Q: The target is a DUF6950 family protein from Alphaproteobacteria: MHLDDYLDAASRRPWIYGGGHDGWQGHDCTLFLANWAHSFGRGDPGVYRGSYATKEEAVAIIERARGLVPLIMTALVNVGWRGRDGDPQDGDIGVVVCDGIDVGAIRRGRRWIIADEHQLAHLPGNLFIRTVWHP

The starting binder is a nanobody, numbered sequentially: QVQLQESGGGLVQPGGSLRLSCAASGSISEVISEGWYRQVPGKERELVATIIGDDLALFADSARGRFTISRGNAKNTVYLQMNNLKPEDTAVYYCWSIFRRLPDEPTWGQGTQVTVSS

Folding the sequences together gives this model.
């Protein structure tokens, strides 16, 4: 799937923590990333899909994983994504720091794209990068 | 260098149980995550179970309720307890670990065969 086609579709996807009953009725900030990685046909990296339904439960998952990086890294590496040594490229997934907070994002041009409750938001491309993965 | 070695595979009748072990050796560092995959020849490998961070245990739908994953008291061992085994569970089971290294990359074991047959 082309990145722009995915982002267009994702902009219309409902916000549902955990993705809903079957895990595919909506997305949240991490399932936005998992759905993109899933589109590469190497399996679903969203192992937590459908296992939670509230923001409080989502936060607890991240805390038990000891952060967003361990959670996303484990998911992506298990579907064949690898760390990138160089500059981010379109379609890469990263964890970046925005206002002191780790966020998971997809690289598009000179921006980082995140899903929040209301829309896909565009963050500056020069944010501090904790880690970047490519397919 | 870290090596992972699986053990505990074998032939078992439907309804039986097996406990797989994964022992890590070599230059062990902090474990970020670890777990088990399985692969049937000719099919995609699938995640079975993982422990991420402190104690976040996640399972594939096919394993939930029948399998458990745990760390040994020594921090170098991971167990997969498989109960009520079915013929569909027949596969090669691989353990894996992600250690705190840069760049991060998984370490895989050689695999152990589990065969569930009447």
């Amino acid at each position: 799937m082309h990145l722009d086609d995915y982002l267009d579709a994702a902009s219309r996807r409902p916000w549902i923590y955990g993705g809903g009953h079957d895990g595919w009725q909506g997305h949240d900030c991490t399932l936005f990333l998992a759905n993109w990685a899933h589109s590469f046909g190497r399996g679903d990296p969203g192992v937590y899909r459908g296992s939670y339904a509230t923001k409080e439960e989502a936060v607890a998952i991240i805390e038990r994983a000891r952060g967003l990086v361990p959670l996303i890294m484990t998911a992506l590496v298990n579907v064949g994504w690898r760390g990138r040594d160089g500059d981010p490229q379109d379609g890469d997934i990263g964890v970046v720091v925005c206002d002191g907070i780790d966020v998971g994002a997809i690289r598009r041009g000179r921006r980082w794209i995140i899903a929040d409750e209301h829309q896909l938001a565009h963050l500056p491309g020069n944010l501090f990068i904790r880690t970047v993965w490519h397919p | 260098q870290v090596q992972l070695q699986e053990s505990g595979g074998g032939l078992v009748q439907p309804g039986g149980s097996l406990r797989l072990s994964c022992a890590a050796s070599g230059s062990i560092s902090e474990v970020i995550s670890e777990g088990w995959y399985r692969q049937v020849p000719g099919k995609e490998r699938e995640l079975v179970a993982t422990i991420i961070g402190d104690d976040l245990a996640l399972f594939a739908d096919s394993a939930r309720g029948r399998f458990t994953i745990s760390r040994g008291n020594a921090k170098n061992t991971v167990y997969l307890q498989m109960n009520n085994l079915k013929p569909e569970d027949t596969a090669v089971y691989y353990c894996w670990s992600i250690f705190r290294r840069l760049p991060d990359e998984p370490t895989w074991g050689q695999g152990t065969q589990v065969t569930v047959s009447s």

A: All structures and outcomes here are predictions, with no measurements behind them.

Q: Do the binder mutations Asp54→Asn and Leu56→Arg, in CDR2, strengthen or weaken the complex?

A: They greatly weaken the predicted complex and are dropped. Asp54 starts with a salt bridge to target Arg66, while Leu56 rests against target Ile61, Arg64 and Ala65. The variant has no reliable pose, but making the loop more positive beside two arginines plausibly causes repulsion.

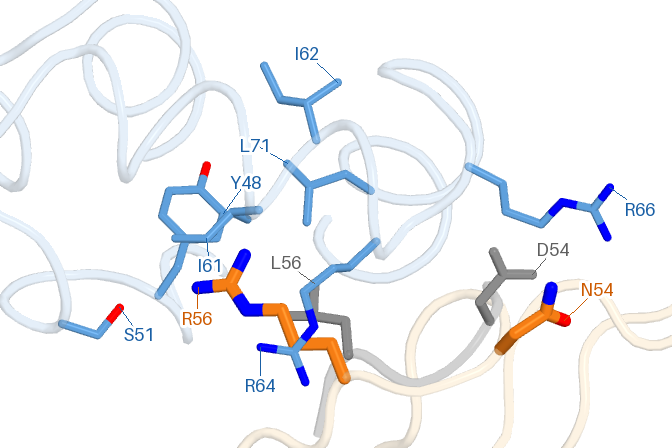
Asp54→Asn and Leu56→Arg overlaid on the earlier pose near target Ile61, Arg64 and Arg66, with old side chains gray, new ones orange and target residues blue. Each close-up shows one of several predicted models, with close polar atoms joined by dashes; the text counts only contacts that most of the models share.

Q: What happens to binding with Asp54→Glu plus Arg101→Asp in CDR3?

A: Predicted binding stays put, and neither is kept. Glu54 preserves the negative charge, the salt bridge to target Arg66 and the backbone hydrogen bond to target Arg64. Position 101 has no steady contact either way.

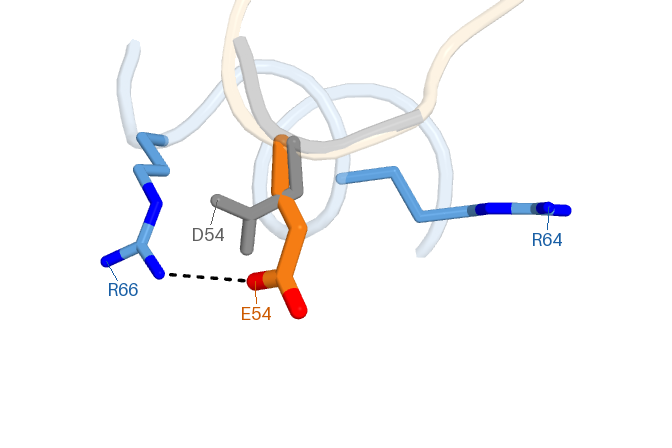
Asp54→Glu beside target Arg64 and Arg66.

Q: Does Gly53→Asp in CDR2 tend to improve or spoil binding?

A: It badly spoils predicted binding and is discarded. Gly53 just grazes target Arg64, Ala65 and Arg66, and the variant cannot be placed confidently. Although the charge suits those arginines, the loop may need glycine's small size or backbone freedom.

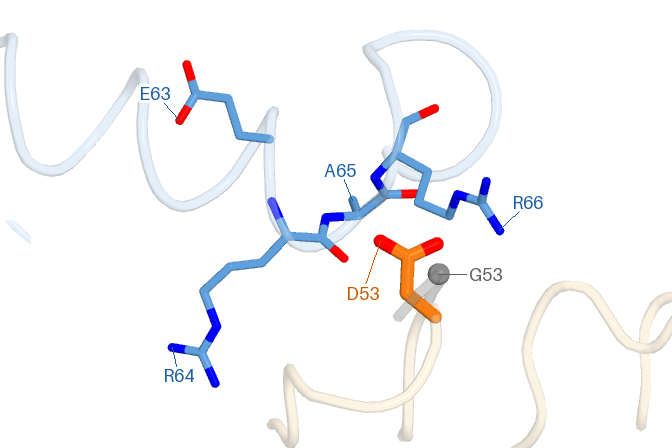
Gly53→Asp overlaid on the earlier pose near target Arg64, Ala65 and Arg66.

Q: Imagine the best design so far with Asp54→Val, Asp55→Asn and Leu56→Asp. How does its affinity compare?

A: Expected affinity is far lower, so none is kept. No dependable pose emerges. The mutations remove the acids pairing with target Arg66 and Arg64 and put a charge at a hydrophobic contact; any of these could contribute.

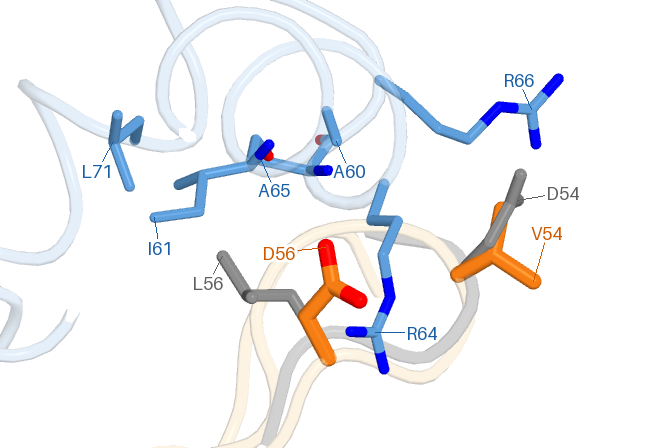
Asp54→Val and Leu56→Asp overlaid on the earlier pose near target Ile61, Arg64 and Arg66.

Q: With Ile52→Met and Leu58→Ile in CDR2, is binding tighter or looser?

A: Looser, as modelled, and both are dropped. Met52 retains contact with target Ala65, Leu71 and Thr74 but loses Pro70, while Ile58 still meets target Val47 and Tyr48. Binder Asp55 also loses its salt bridge to target Arg64, suggesting that even hydrophobic swaps can shift the loop.

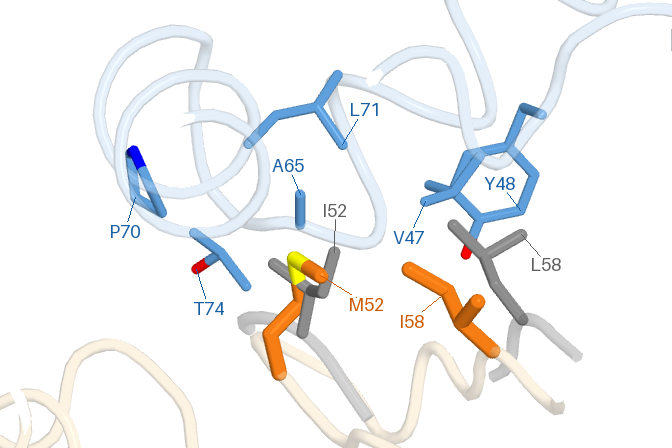
Ile52→Met and Leu58→Ile with target Val47, Tyr48, Pro70 and Thr74.

Q: Is Asp55→Gly predicted to improve on the best design so far?

A: No, it is a step backward and is set aside. Position 55 loses its salt bridge and backbone hydrogen bond to target Arg64. Binder Asp54 switches from target Arg66 to Arg64, and binder Ile52 loses touch with target Pro70.

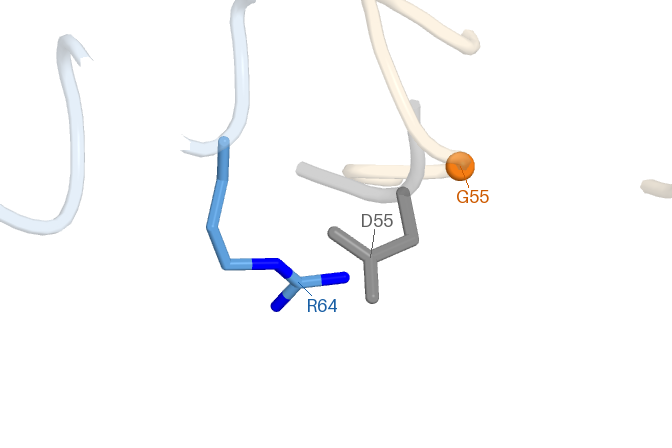
Asp55→Gly beside target Arg64.

Q: Does Ser33→Asn in CDR1 strengthen or weaken the complex?

A: It sharply weakens the computed complex, so Ser33 stays. Serine sits against target Thr74 and hydrogen-bonds to it, whereas the variant finds no convincing pose. Asparagine is also polar, but may be too large for that spot.

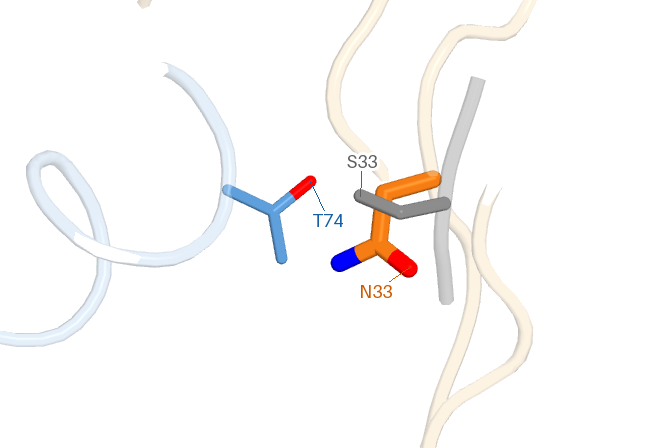
Ser33→Asn beside target Thr74.

Q: What happens to binding with Ile52→Tyr and Asp54→His?

A: Predicted binding falls steeply, and neither is kept. The pose is uncertain. Tyrosine may crowd the patch of target Ala65, Pro70, Leu71 and Thr74 that isoleucine fits, and histidine removes the negative charge facing target Arg66.

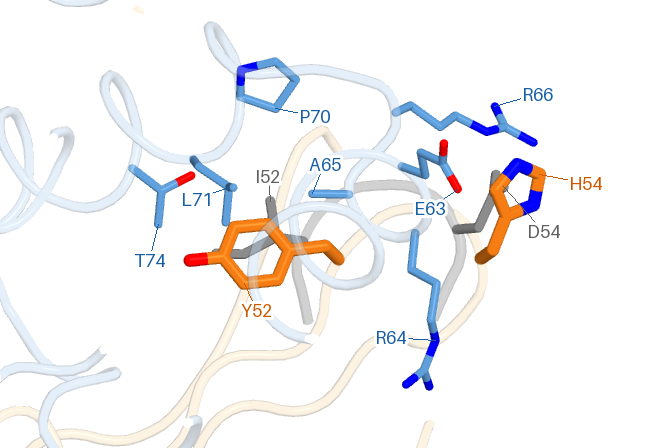
Ile52→Tyr and Asp54→His with target Arg64, Arg66, Pro70 and Thr74.

Q: Does Asp55→Leu tend to improve or spoil binding?

A: It severely spoils modelled binding and is discarded. Leucine keeps the backbone hydrogen bond to target Arg64 but trades the salt bridge for packing. Glycine also lacks the charge yet costs less, so hydrophobic bulk may add its own penalty.

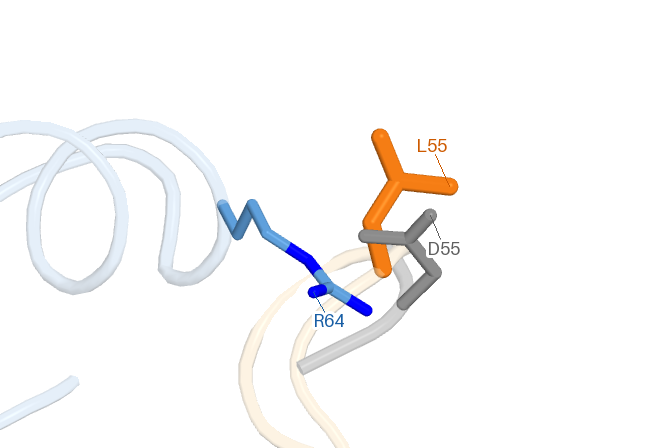
Asp55→Leu beside target Arg64.

Q: Imagine changing only Pro106→Thr in CDR3. How does affinity compare?

A: Predicted affinity is comparable, and the mutation is not adopted. Proline lies against target Val77, which threonine only brushes, so that contact seems to contribute little.

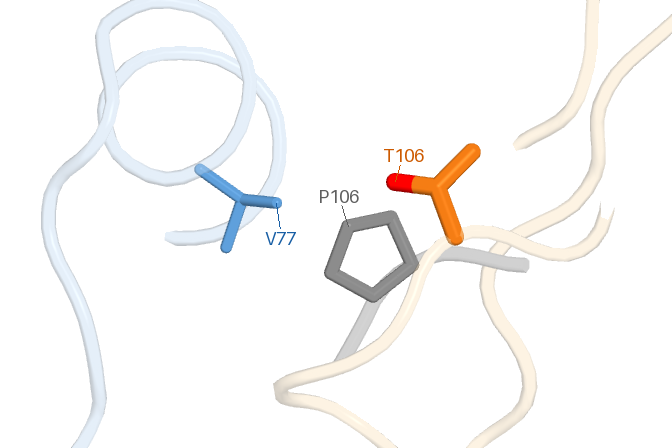
Pro106→Thr beside target Val77.

Q: Does the Leu58→Ser variant bind more tightly or more loosely?

A: More tightly, by prediction, and it becomes the best design so far. Serine keeps leucine's contacts with target Val47 and Tyr48, and binder framework residue Leu47 gains one with target Asn78. A smaller side chain may let the neighboring framework settle closer.

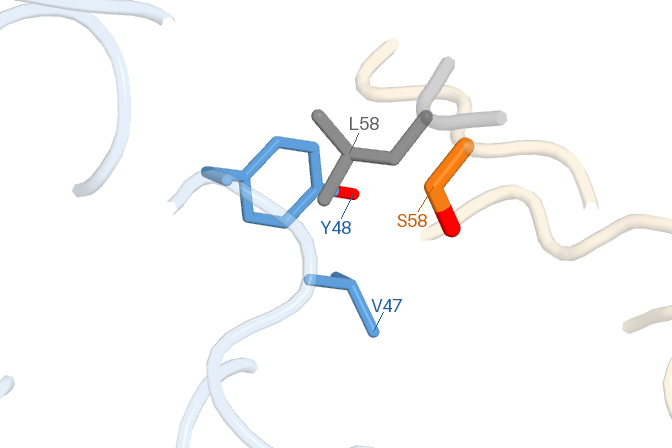
Leu58→Ser beside target Val47 and Tyr48.

Q: Is Asp55→Gly with Pro106→Leu predicted to improve on that design?

A: Yes, and both are carried forward. Leu106 reaches target Asn78 as well as Val77. Gly55 gives up the salt bridge to target Arg64 but keeps the backbone hydrogen bond, and binder Asp54 now leans on that arginine. Since Gly55 alone does harm in the starting design, leucine's wider contact is a tempting explanation, but Ser58 is now present and neither mutation is isolated.

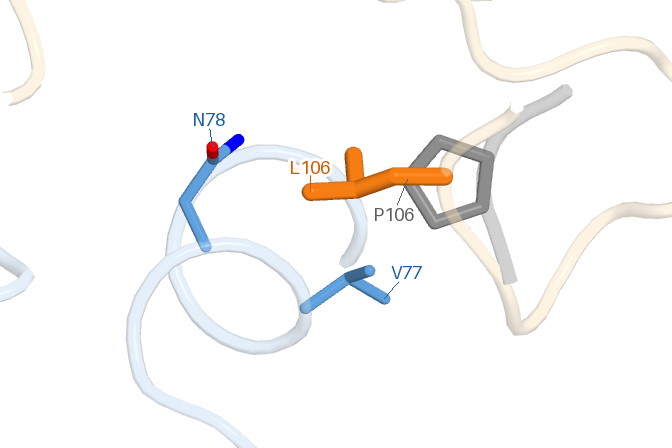
Pro106→Leu beside target Val77 and Asn78.

Q: Does Ala57→Ile in CDR2 strengthen or weaken the complex?

A: Neither, in the prediction, so Ala57 stays. Both side chains only skim target Tyr48, and the added bulk finds no new partner. Binder Asp54 gains a backbone hydrogen bond to target Arg64, without evident benefit.

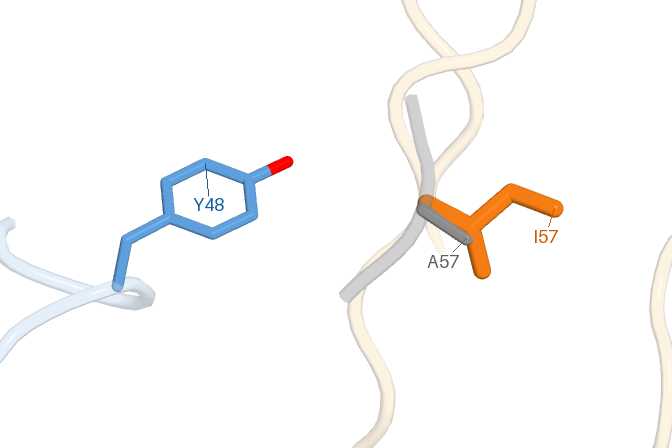
Ala57→Ile beside target Tyr48.

Q: What happens to binding with Gly53→Tyr, Leu56→Arg and Leu106→Lys?

A: Computed binding drops sharply, and all three are rejected. There is no trustworthy pose. Positive charges replace leucines that cover target Tyr48, Ile61, Arg64 and Ala65 from position 56, and target Val77 and Asn78 from position 106. Tyrosine may also overfill glycine's space.

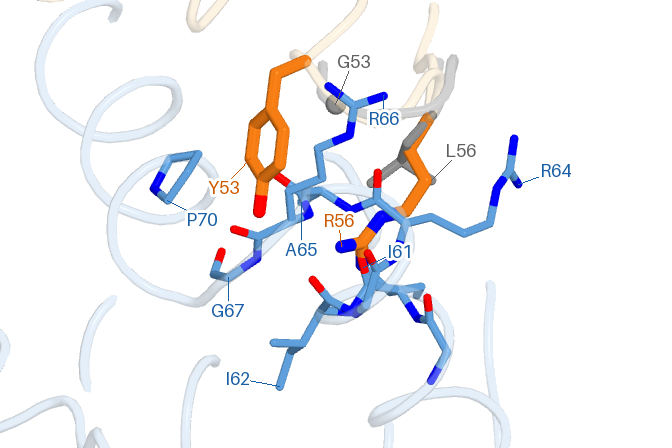
Gly53→Tyr and Leu56→Arg overlaid on the earlier pose near target Ile61, Arg64, Ala65 and Arg66.

Q: Does Ile32→Lys in CDR1, with Trp96→Asn and Glu105→Ile in CDR3, tend to improve or spoil binding?

A: The combination greatly harms predicted binding and is dropped. Beforehand, Ile32 meets target Pro70, Trp96 meets target Asn78, and Glu105 hardly reaches target Val77. The variant cannot be placed reliably, perhaps because two hydrophobic contact residues disappear together.

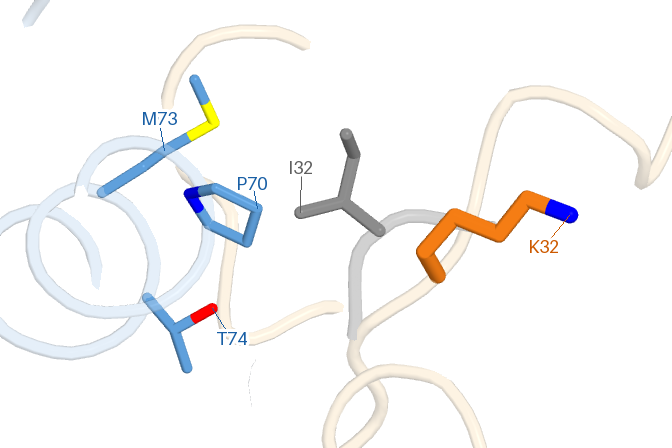
Ile32→Lys overlaid on the earlier pose near target Pro70, Met73 and Thr74.

Q: Imagine a version differing only by Arg101→Ser. How does its affinity compare?

A: Expected affinity is roughly unchanged, and this version is not kept. Neither side chain engages the target steadily, so removing the charge appears to matter little.

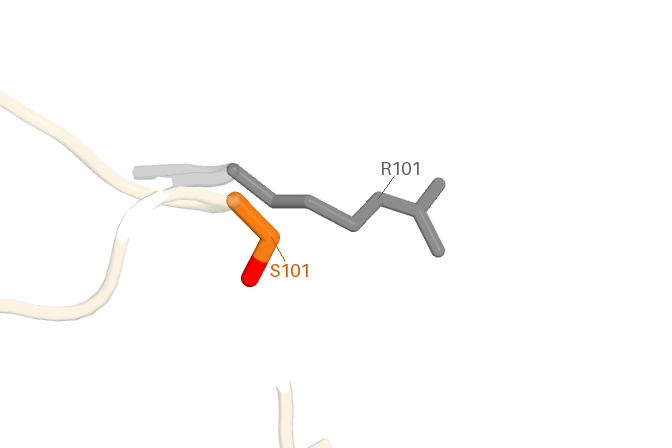
Arg101→Ser, with no target residue close enough to draw.

Q: Does Leu102→Gly in CDR3 make binding tighter or looser?

A: Neither; it is predicted to bind about as well, and Leu102 stays. This position has no lasting target contact before or after.

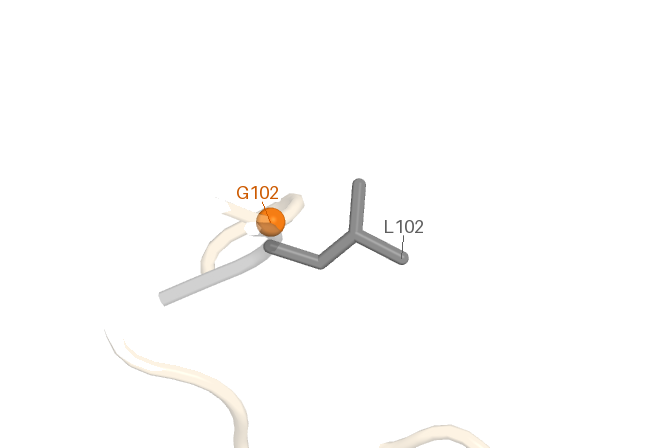
Leu102→Gly, with no target residue close enough to draw.

Q: Is Glu30→Arg in CDR1, with Arg100→Ala and Arg101→Ser in CDR3, predicted to be an improvement?

A: Yes, and all three are kept. None of these positions contacts the target steadily before or after; Glu30's initial salt bridge to target Arg66 is already gone. Binder Ile52 even loses its contact with target Thr74, so the contacts do not explain the gain.

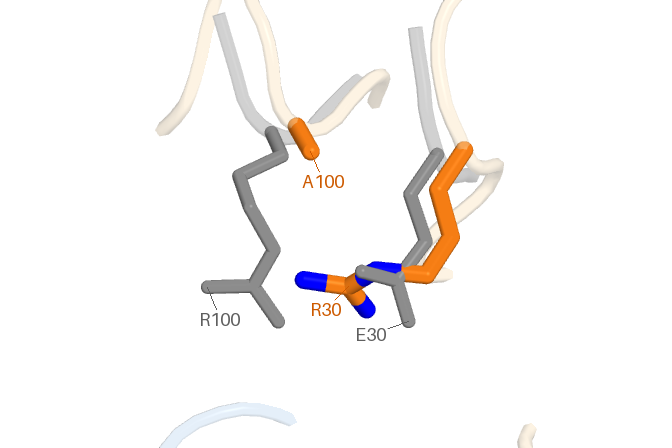
Glu30→Arg and Arg100→Ala, with no target residue close enough to draw.

Q: Which design is best overall?

A: The one combining Glu30→Arg, Asp55→Gly, Leu58→Ser, Arg100→Ala, Arg101→Ser and Pro106→Leu. Its interface is confidently modelled, and it is predicted to be far better than the start: QVQLQESGGGLVQPGGSLRLSCAASGSISRVISEGWYRQVPGKERELVATIIGDGLASFADSARGRFTISRGNAKNTVYLQMNNLKPEDTAVYYCWSIFASLPDELTWGQGTQVTVSS

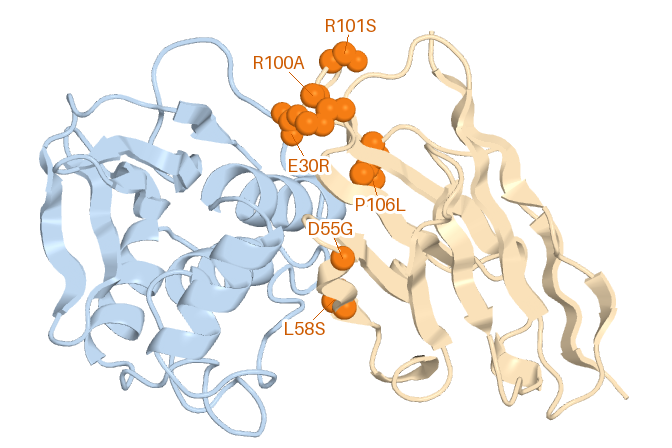
The whole final complex, with the target pale blue, the binder pale orange and side chains that differ from the start as orange spheres.

Q: What does this target want from a binder?

A: The predictions favor hydrophobic contacts along its helices, supported by a few polar anchors. In the final design, binder Ile32 covers target Pro70 and Met73, Ile52 covers target Ala65 and Pro70, and Leu56 covers target Tyr48, Ile61 and Arg64. Binder Leu47, Trp96, Ile98 and Leu106 gather around target Val77 and Asn78.

Among the binder's polar anchors, Ser33 hydrogen-bonds to target Thr74, Tyr37 to target Asn78, and Asp104 to target Trp133. An acid at position 54 pairs with target Arg64 or Arg66. Small residues suit the binder at Gly53 and Ser58, while Gly55 is favored only in company with Ser58 and Leu106.

The predictions argue against aspartate at 53, asparagine at 33 and leucine at 55. They also disfavor charges at 32 or 56, tyrosine at 52 and losing the acid at 54, though those lessons come only from combined mutations and are less certain.